# Mutating a minibinder against a VbhA domain antitoxin

The target was an antitoxin VbhA domain-containing protein from Rathayibacter, and the sequence used may represent a single domain.

Target sequence: MSFNSRRWQVRTIVARVQATAAVGTAGLDTAARADRKLEILRIADGVDAGRVSNDEAVAAFERLAEELRPHSEGSLGSAGC

The site spanned a loop around target W8 and a helical surface, where hydrophobic I13, V17, L38 and L41 lay among charged R16, K37 and D48. The binder, 69 residues long, faced it with two helices.

Starting design: SEEEEEGLSPEEREEREMERRSRAFTRRLMRVFRQIQRAARRGESVTELNREYDEIEREFLRTFRRMFQ

Backbone model:
Amino acid sequence: MSFNSRRWQVRTIVARVQATAAVGTAGLDTAARADRKLEILRIADGVDAGRVSNDEAVAAFERLAEELRPHSEGSLGSAGC
Amino acid sequence: SEEEEEGLSPEEREEREMERRSRAFTRRLMRVFRQIQRAARRGESVTELNREYDEIEREFLRTFRRMFQ
């Protein structure tokens, strides 16, 4: 089993895809959108270089996606109060 | 040659391929992003570069869409 081919576990790629989609749909202005895209690229580059573990990358991607989800602000079940 | 490389399962081969594609998308996106930053510093239009970035990003999402589920 090659450790180099495991730098990008499937769960890490999934988290990256979700974060990328969240940035694209979040309705951010141009500067904020560019900033979020750069952060995704920096995390991905860190994974490629071995500086960021899969656990660290997943957490970072998930945090970014969660901050940008439109339903976190009042169109989903959390608003049941 | 997959048997000579510790008999990778079909799932492990798929993971390798996805990793290669993910890295390739990262390199392409970083290259275009650097071009955008450079054009912005020179006062040049970034419109076409922004379109190229969005197109690569769309291809990335389409490539890995199956994993969204």

All structures and binding changes were computed, not measured, reflecting how a predictive model judged each variant's interface. Each candidate was built from and compared with the working design, the best one so far. All mutations were in the binder.

## L29V

Changing L to V at position 29 was predicted to destabilize the complex. In the first helix, L29 had rested against target L41, which the shorter valine may have struggled to reach. The candidate could not be placed reliably and was dropped.

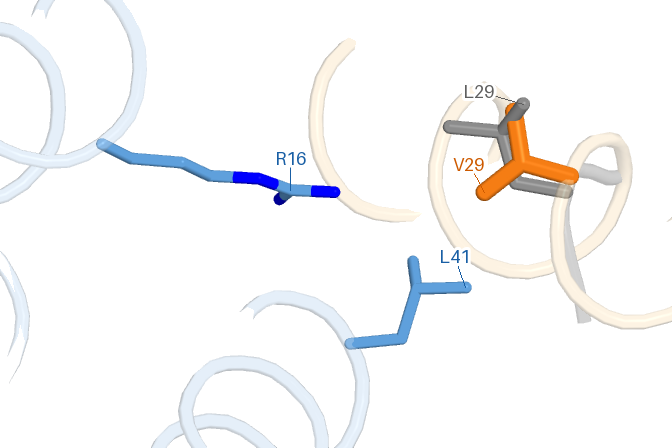
L29V near target R16 and L41, with the old side chain gray, the new one orange and target residues blue. These views use one predicted model apiece and draw its polar contacts as dashes; the description keeps to bonds found in a majority of the models.

## E15W and T26R

With E to W at position 15 and T to R at position 26, predicted affinity fell. E15 had touched target V10, while T26 had hydrogen-bonded to target R16 and packed against A44. Arginine there might crowd and repel target R16, but the pose was uncertain and neither mutation was tested alone.

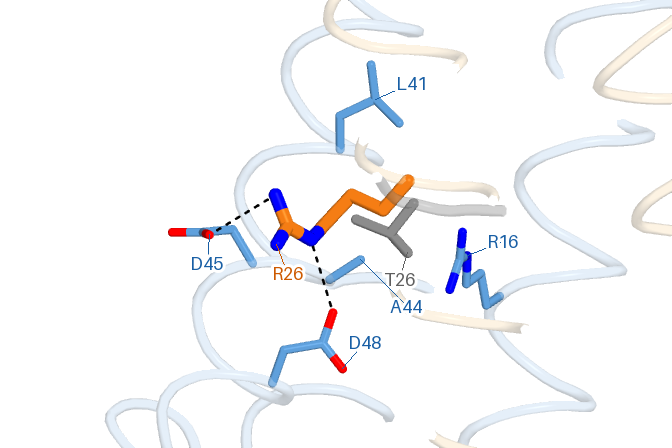
T26R with target R16, L41, A44, D45 and D48.

## Y53W

Y to W at position 53 was expected to give a much stronger binder. Tyrosine, in the second helix, had lain against target K37, and tryptophan reached L38 as well. Farther away, binder S22 met target W8, and binder E19 shifted from target S5 to R7. Either the broader ring or this resettling could have contributed. The candidate became the working design.

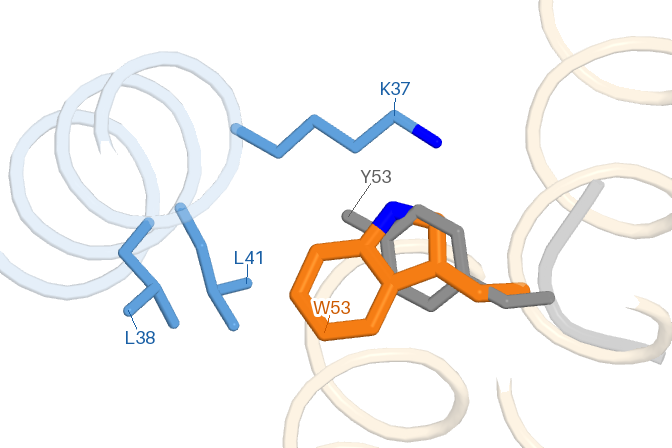
Y53W with target K37, L38 and L41.

## M30L

The candidate with M to L at position 30 ranked lower and was discarded. Both side chains packed against target L41, so the contacts did not explain the loss. Flexible, unbranched methionine may simply have fitted better.

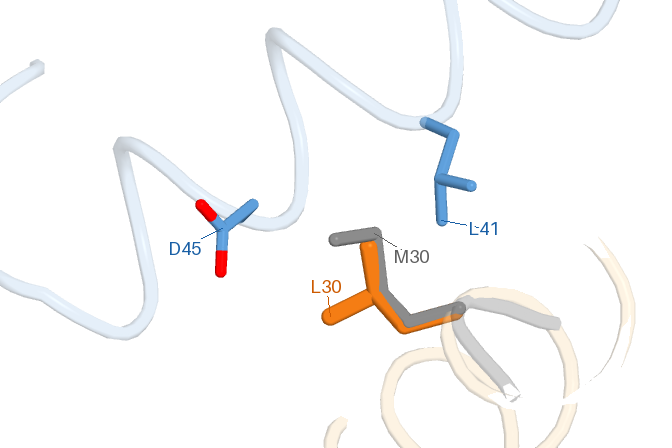
M30L beside target L41 and D45.

## D54W

D to W at position 54 was predicted to destabilize the complex severely. D54 had formed a salt bridge with target K37, and no dependable pose emerged with tryptophan. A large ring was probably hard to accommodate at this charged spot.

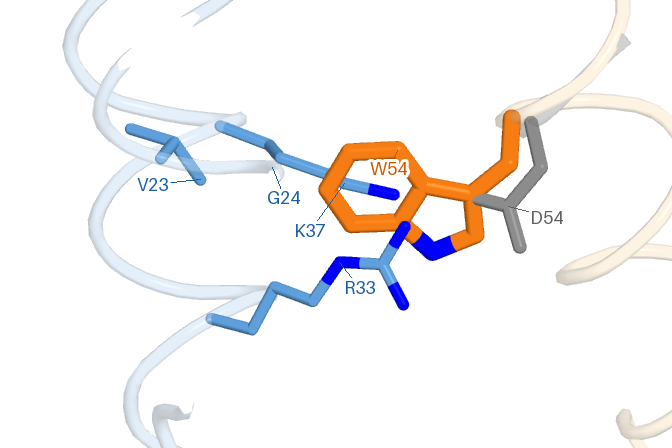
D54W laid onto the earlier design's pose, with target V23, G24, R33 and K37.

## F33H and F68L

Predicted affinity rose sharply with F to H at position 33 and F to L at position 68. F33 had contacted target L38, and histidine touched both L38 and L41. At the end of the second helix, F68 had covered target V10 and V14, whereas leucine kept only V14. Smaller side chains may have let the helices settle better, though the credit could not be divided. Both were carried forward.

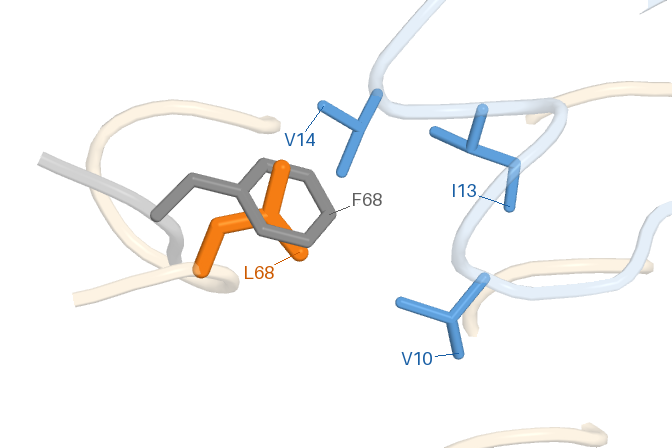
F68L with target V10, I13 and V14.

## R23K

R to K at position 23 left the ranking about the same. Arginine had packed against target D48, close to the like charge of target R7. Lysine kept D48 and added W8, and binder E19 gained a hydrogen bond to the W8 backbone. Either long, positive residue seemed acceptable, and R23 stayed.

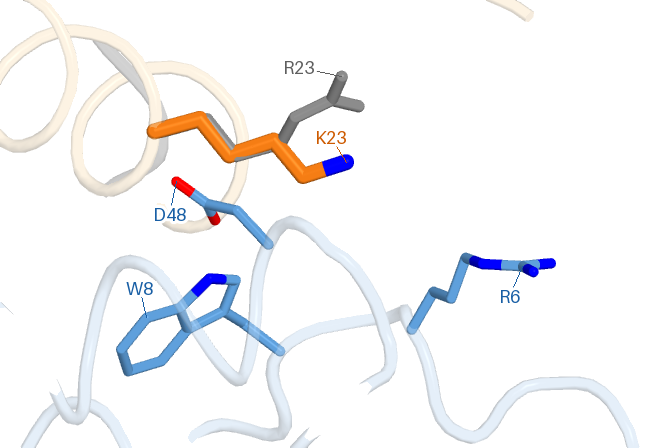
R23K with target R6, W8 and D48.

## E15Q, E57N and F64L

Together, E to Q at position 15, E to N at position 57 and F to L at position 64 were expected to hurt badly. E15 had only grazed target V10. E57, however, had packed on target T20 and formed a salt bridge with K37, and F64 had covered target I13 and V17. Losing that charge or that ring could explain the failure to find a reliable pose.

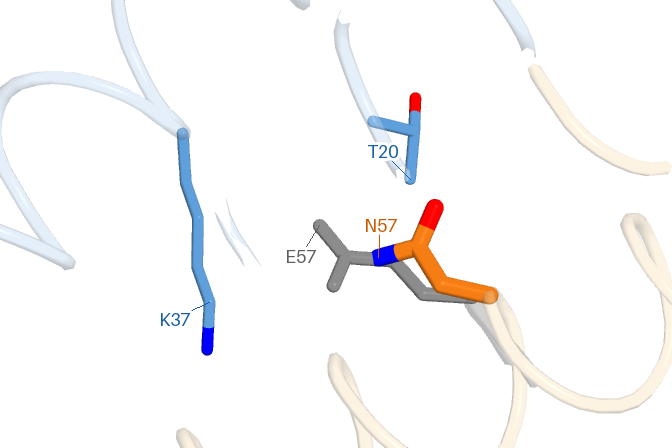
E57N with target T20 and K37.

## E57L

On its own, E to L at position 57 ranked far lower. Leucine could not replace glutamate's salt bridge to target K37, and the pose again became uncertain. This suggested that position 57 needed a negative charge more than a hydrophobic surface.

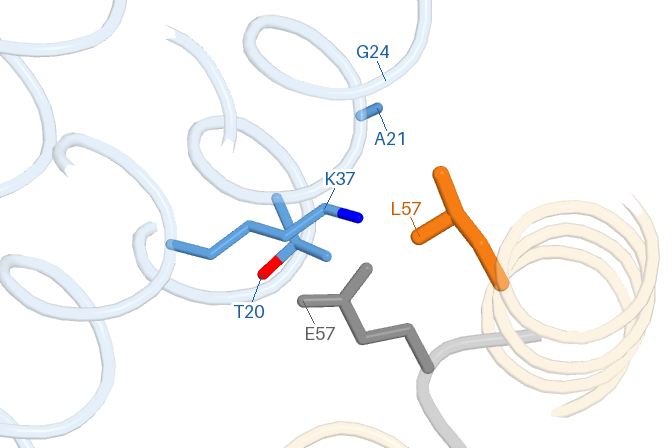
E57L with target T20, A21, G24 and K37.

## E15Y

A weaker binder was expected from E to Y at position 15. Tyrosine packed against target V10, which glutamate had hardly reached, so the extra contact brought no net benefit. Removing a negative charge near the target's arginine-bearing loop may have cost more. E15 was retained.

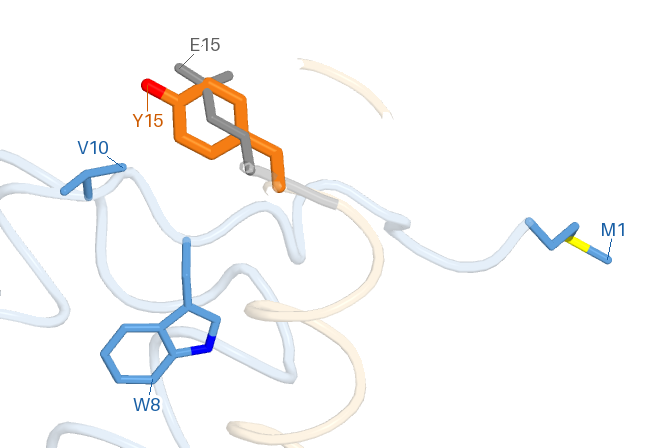
E15Y with target M1, W8 and V10.

## R16E and D54Q

Pairing R to E at position 16 with D to Q at position 54 left predicted affinity essentially unchanged. Binder R16 had lacked a steady partner, and its replacement just brushed target R6. Glutamine gave up D54's salt bridges to target R33 and K37, staying only faintly in touch with K37. Meanwhile, binder E15 gained a salt bridge to target R6, and binder E19 engaged R6 and the R7 backbone. Gains and losses may have cancelled, or D54's charge may have been dispensable. Neither mutation was kept.

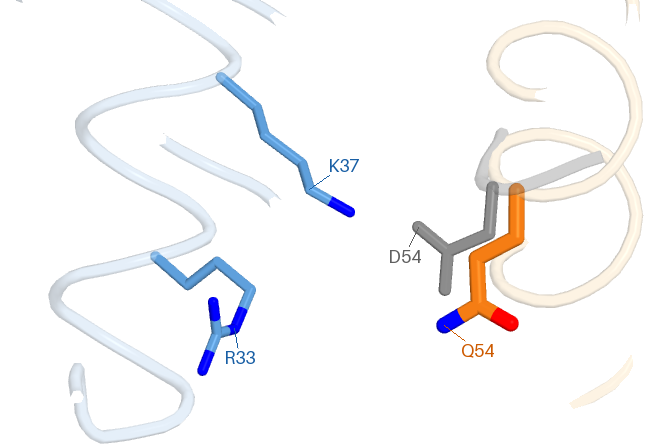
D54Q with target R33 and K37.

## T26I and F64Q

T to I at position 26, combined with F to Q at position 64, was predicted to destabilize the complex greatly. T26 had nestled against target A44, D45 and D48 while hydrogen-bonding to R16, and isoleucine lacked its hydroxyl. Glutamine put a polar group where F64 had covered target I13 and V17. Either could have been responsible, and no trustworthy pose was found.

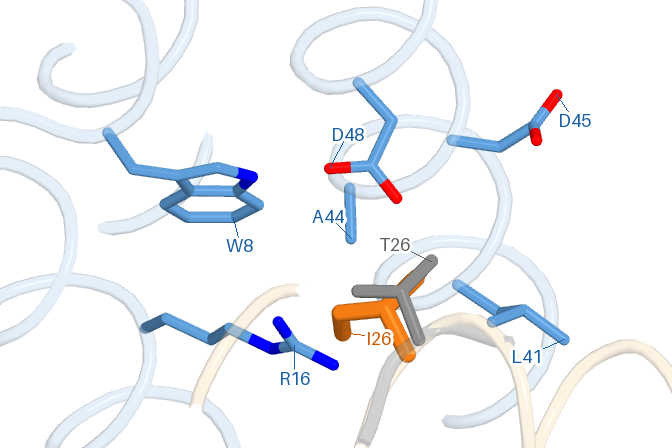
T26I laid onto the earlier design's pose, with target W8, R16, L41, A44, D45 and D48.

## M30V and L68D

Predicted affinity fell steeply with M to V at position 30 and L to D at position 68. Valine kept methionine's contact with target L41 but lost D45. Leucine had packed on target V14, whereas aspartate only skimmed V14 and V17. Shorter reach and a charge beside hydrophobic residues were both plausible causes.

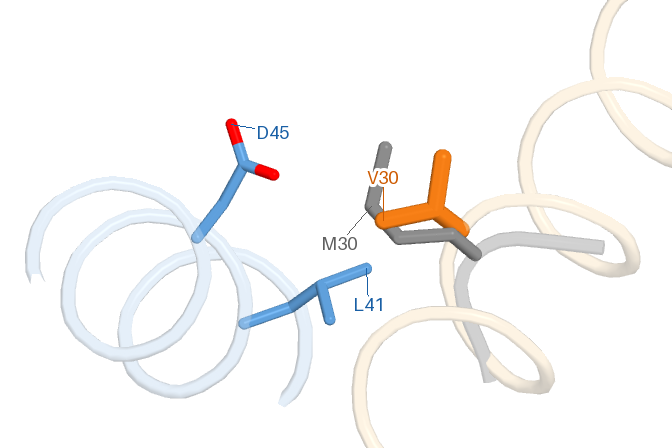
M30V beside target L41 and D45.

## S22N, E44K and E57D

S to N at position 22, E to K at position 44 and E to D at position 57 were jointly expected to help. Asparagine preserved serine's packing on target W8 and I13 and its backbone hydrogen bond to R16, and added another hydrogen bond to R16. Aspartate retained glutamate's T20 contact and K37 salt bridge, though not its packing on K37. Binder position 44, in a loop, had no lasting contact before or after.

Elsewhere, binder E19 gained hydrogen bonds to the backbone of target R7 and W8, binder W53 regained target L38, and binder L68 lost target V14. The added hydrogen bonds may have mattered, but no mutation was isolated. All three entered the working design.

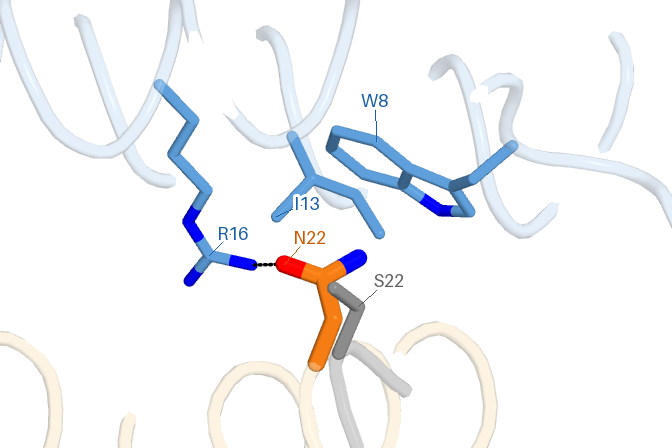
S22N with target W8, I13 and R16.

## H33D

H to D at position 33 made little difference to the ranking. Histidine had packed on target L38 and L41, which aspartate scarcely reached, and binder T26 lost target D45. Close packing at position 33 therefore seemed optional. H33 remained.

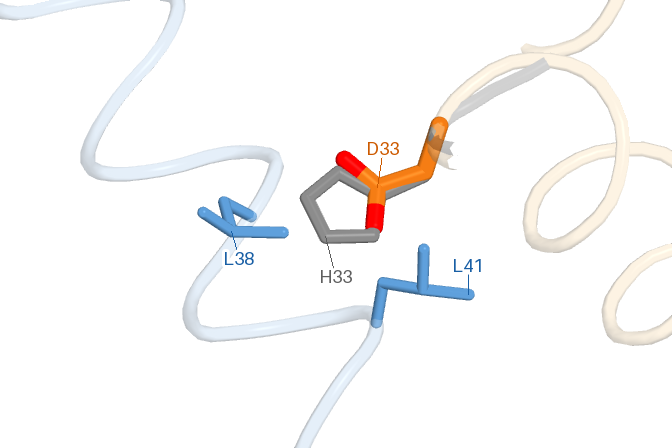
H33D with target L38 and L41.

## W53V

After W to V at position 53, predicted affinity held roughly steady. Tryptophan had spanned target K37, L38 and L41, while valine only brushed K37. Binder D57 gained packing on K37, and binder M67 lost a backbone hydrogen bond to target Q18. The contacts did not explain this tolerance, which cautioned against crediting the earlier gain to ring size alone. W53 was kept.

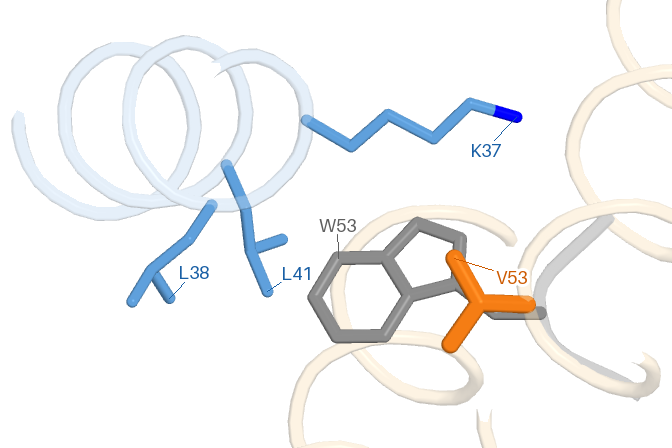
W53V with target K37, L38 and L41.

## The final design

The best design overall carried S22N, F33H, E44K, Y53W, E57D and F68L. It ranked far higher than the start, with a confidently modelled interface.

Final sequence: SEEEEEGLSPEEREEREMERRNRAFTRRLMRVHRQIQRAARRGKSVTELNREWDEIDREFLRTFRRMLQ

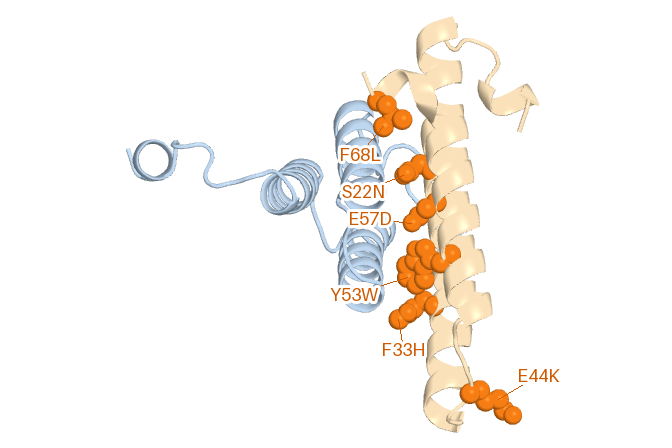
The whole final complex, with the target pale blue, the binder pale orange and side chains that differ from the start as orange spheres.

## What the target wanted from a binder

The predictions favored hydrophobic side chains with enough reach: binder L29 and M30 against target L41, and binder F60, L61, F64, M67 and L68 along the target helix bearing I13 and V17. Positions 60, 61 and 67 were never varied, and 64 changed only alongside other mutations.

Around this packing, they favored an acid at binder position 57 for target K37, and compact polar N22 and T26 for target R16, although those two were never tested singly. Binder E15 and E19 suited the target's basic loop, and either arginine or lysine served at 23, opposite target D48. Positions 33 and 53 were permissive in the later design, despite belonging to the largest gains.

The changes to avoid were shorter or branched replacements at 29 and 30, aromatic rings at 15 and 54, loss of the charge at 57 and, less certainly, polar residues at 64 and 68.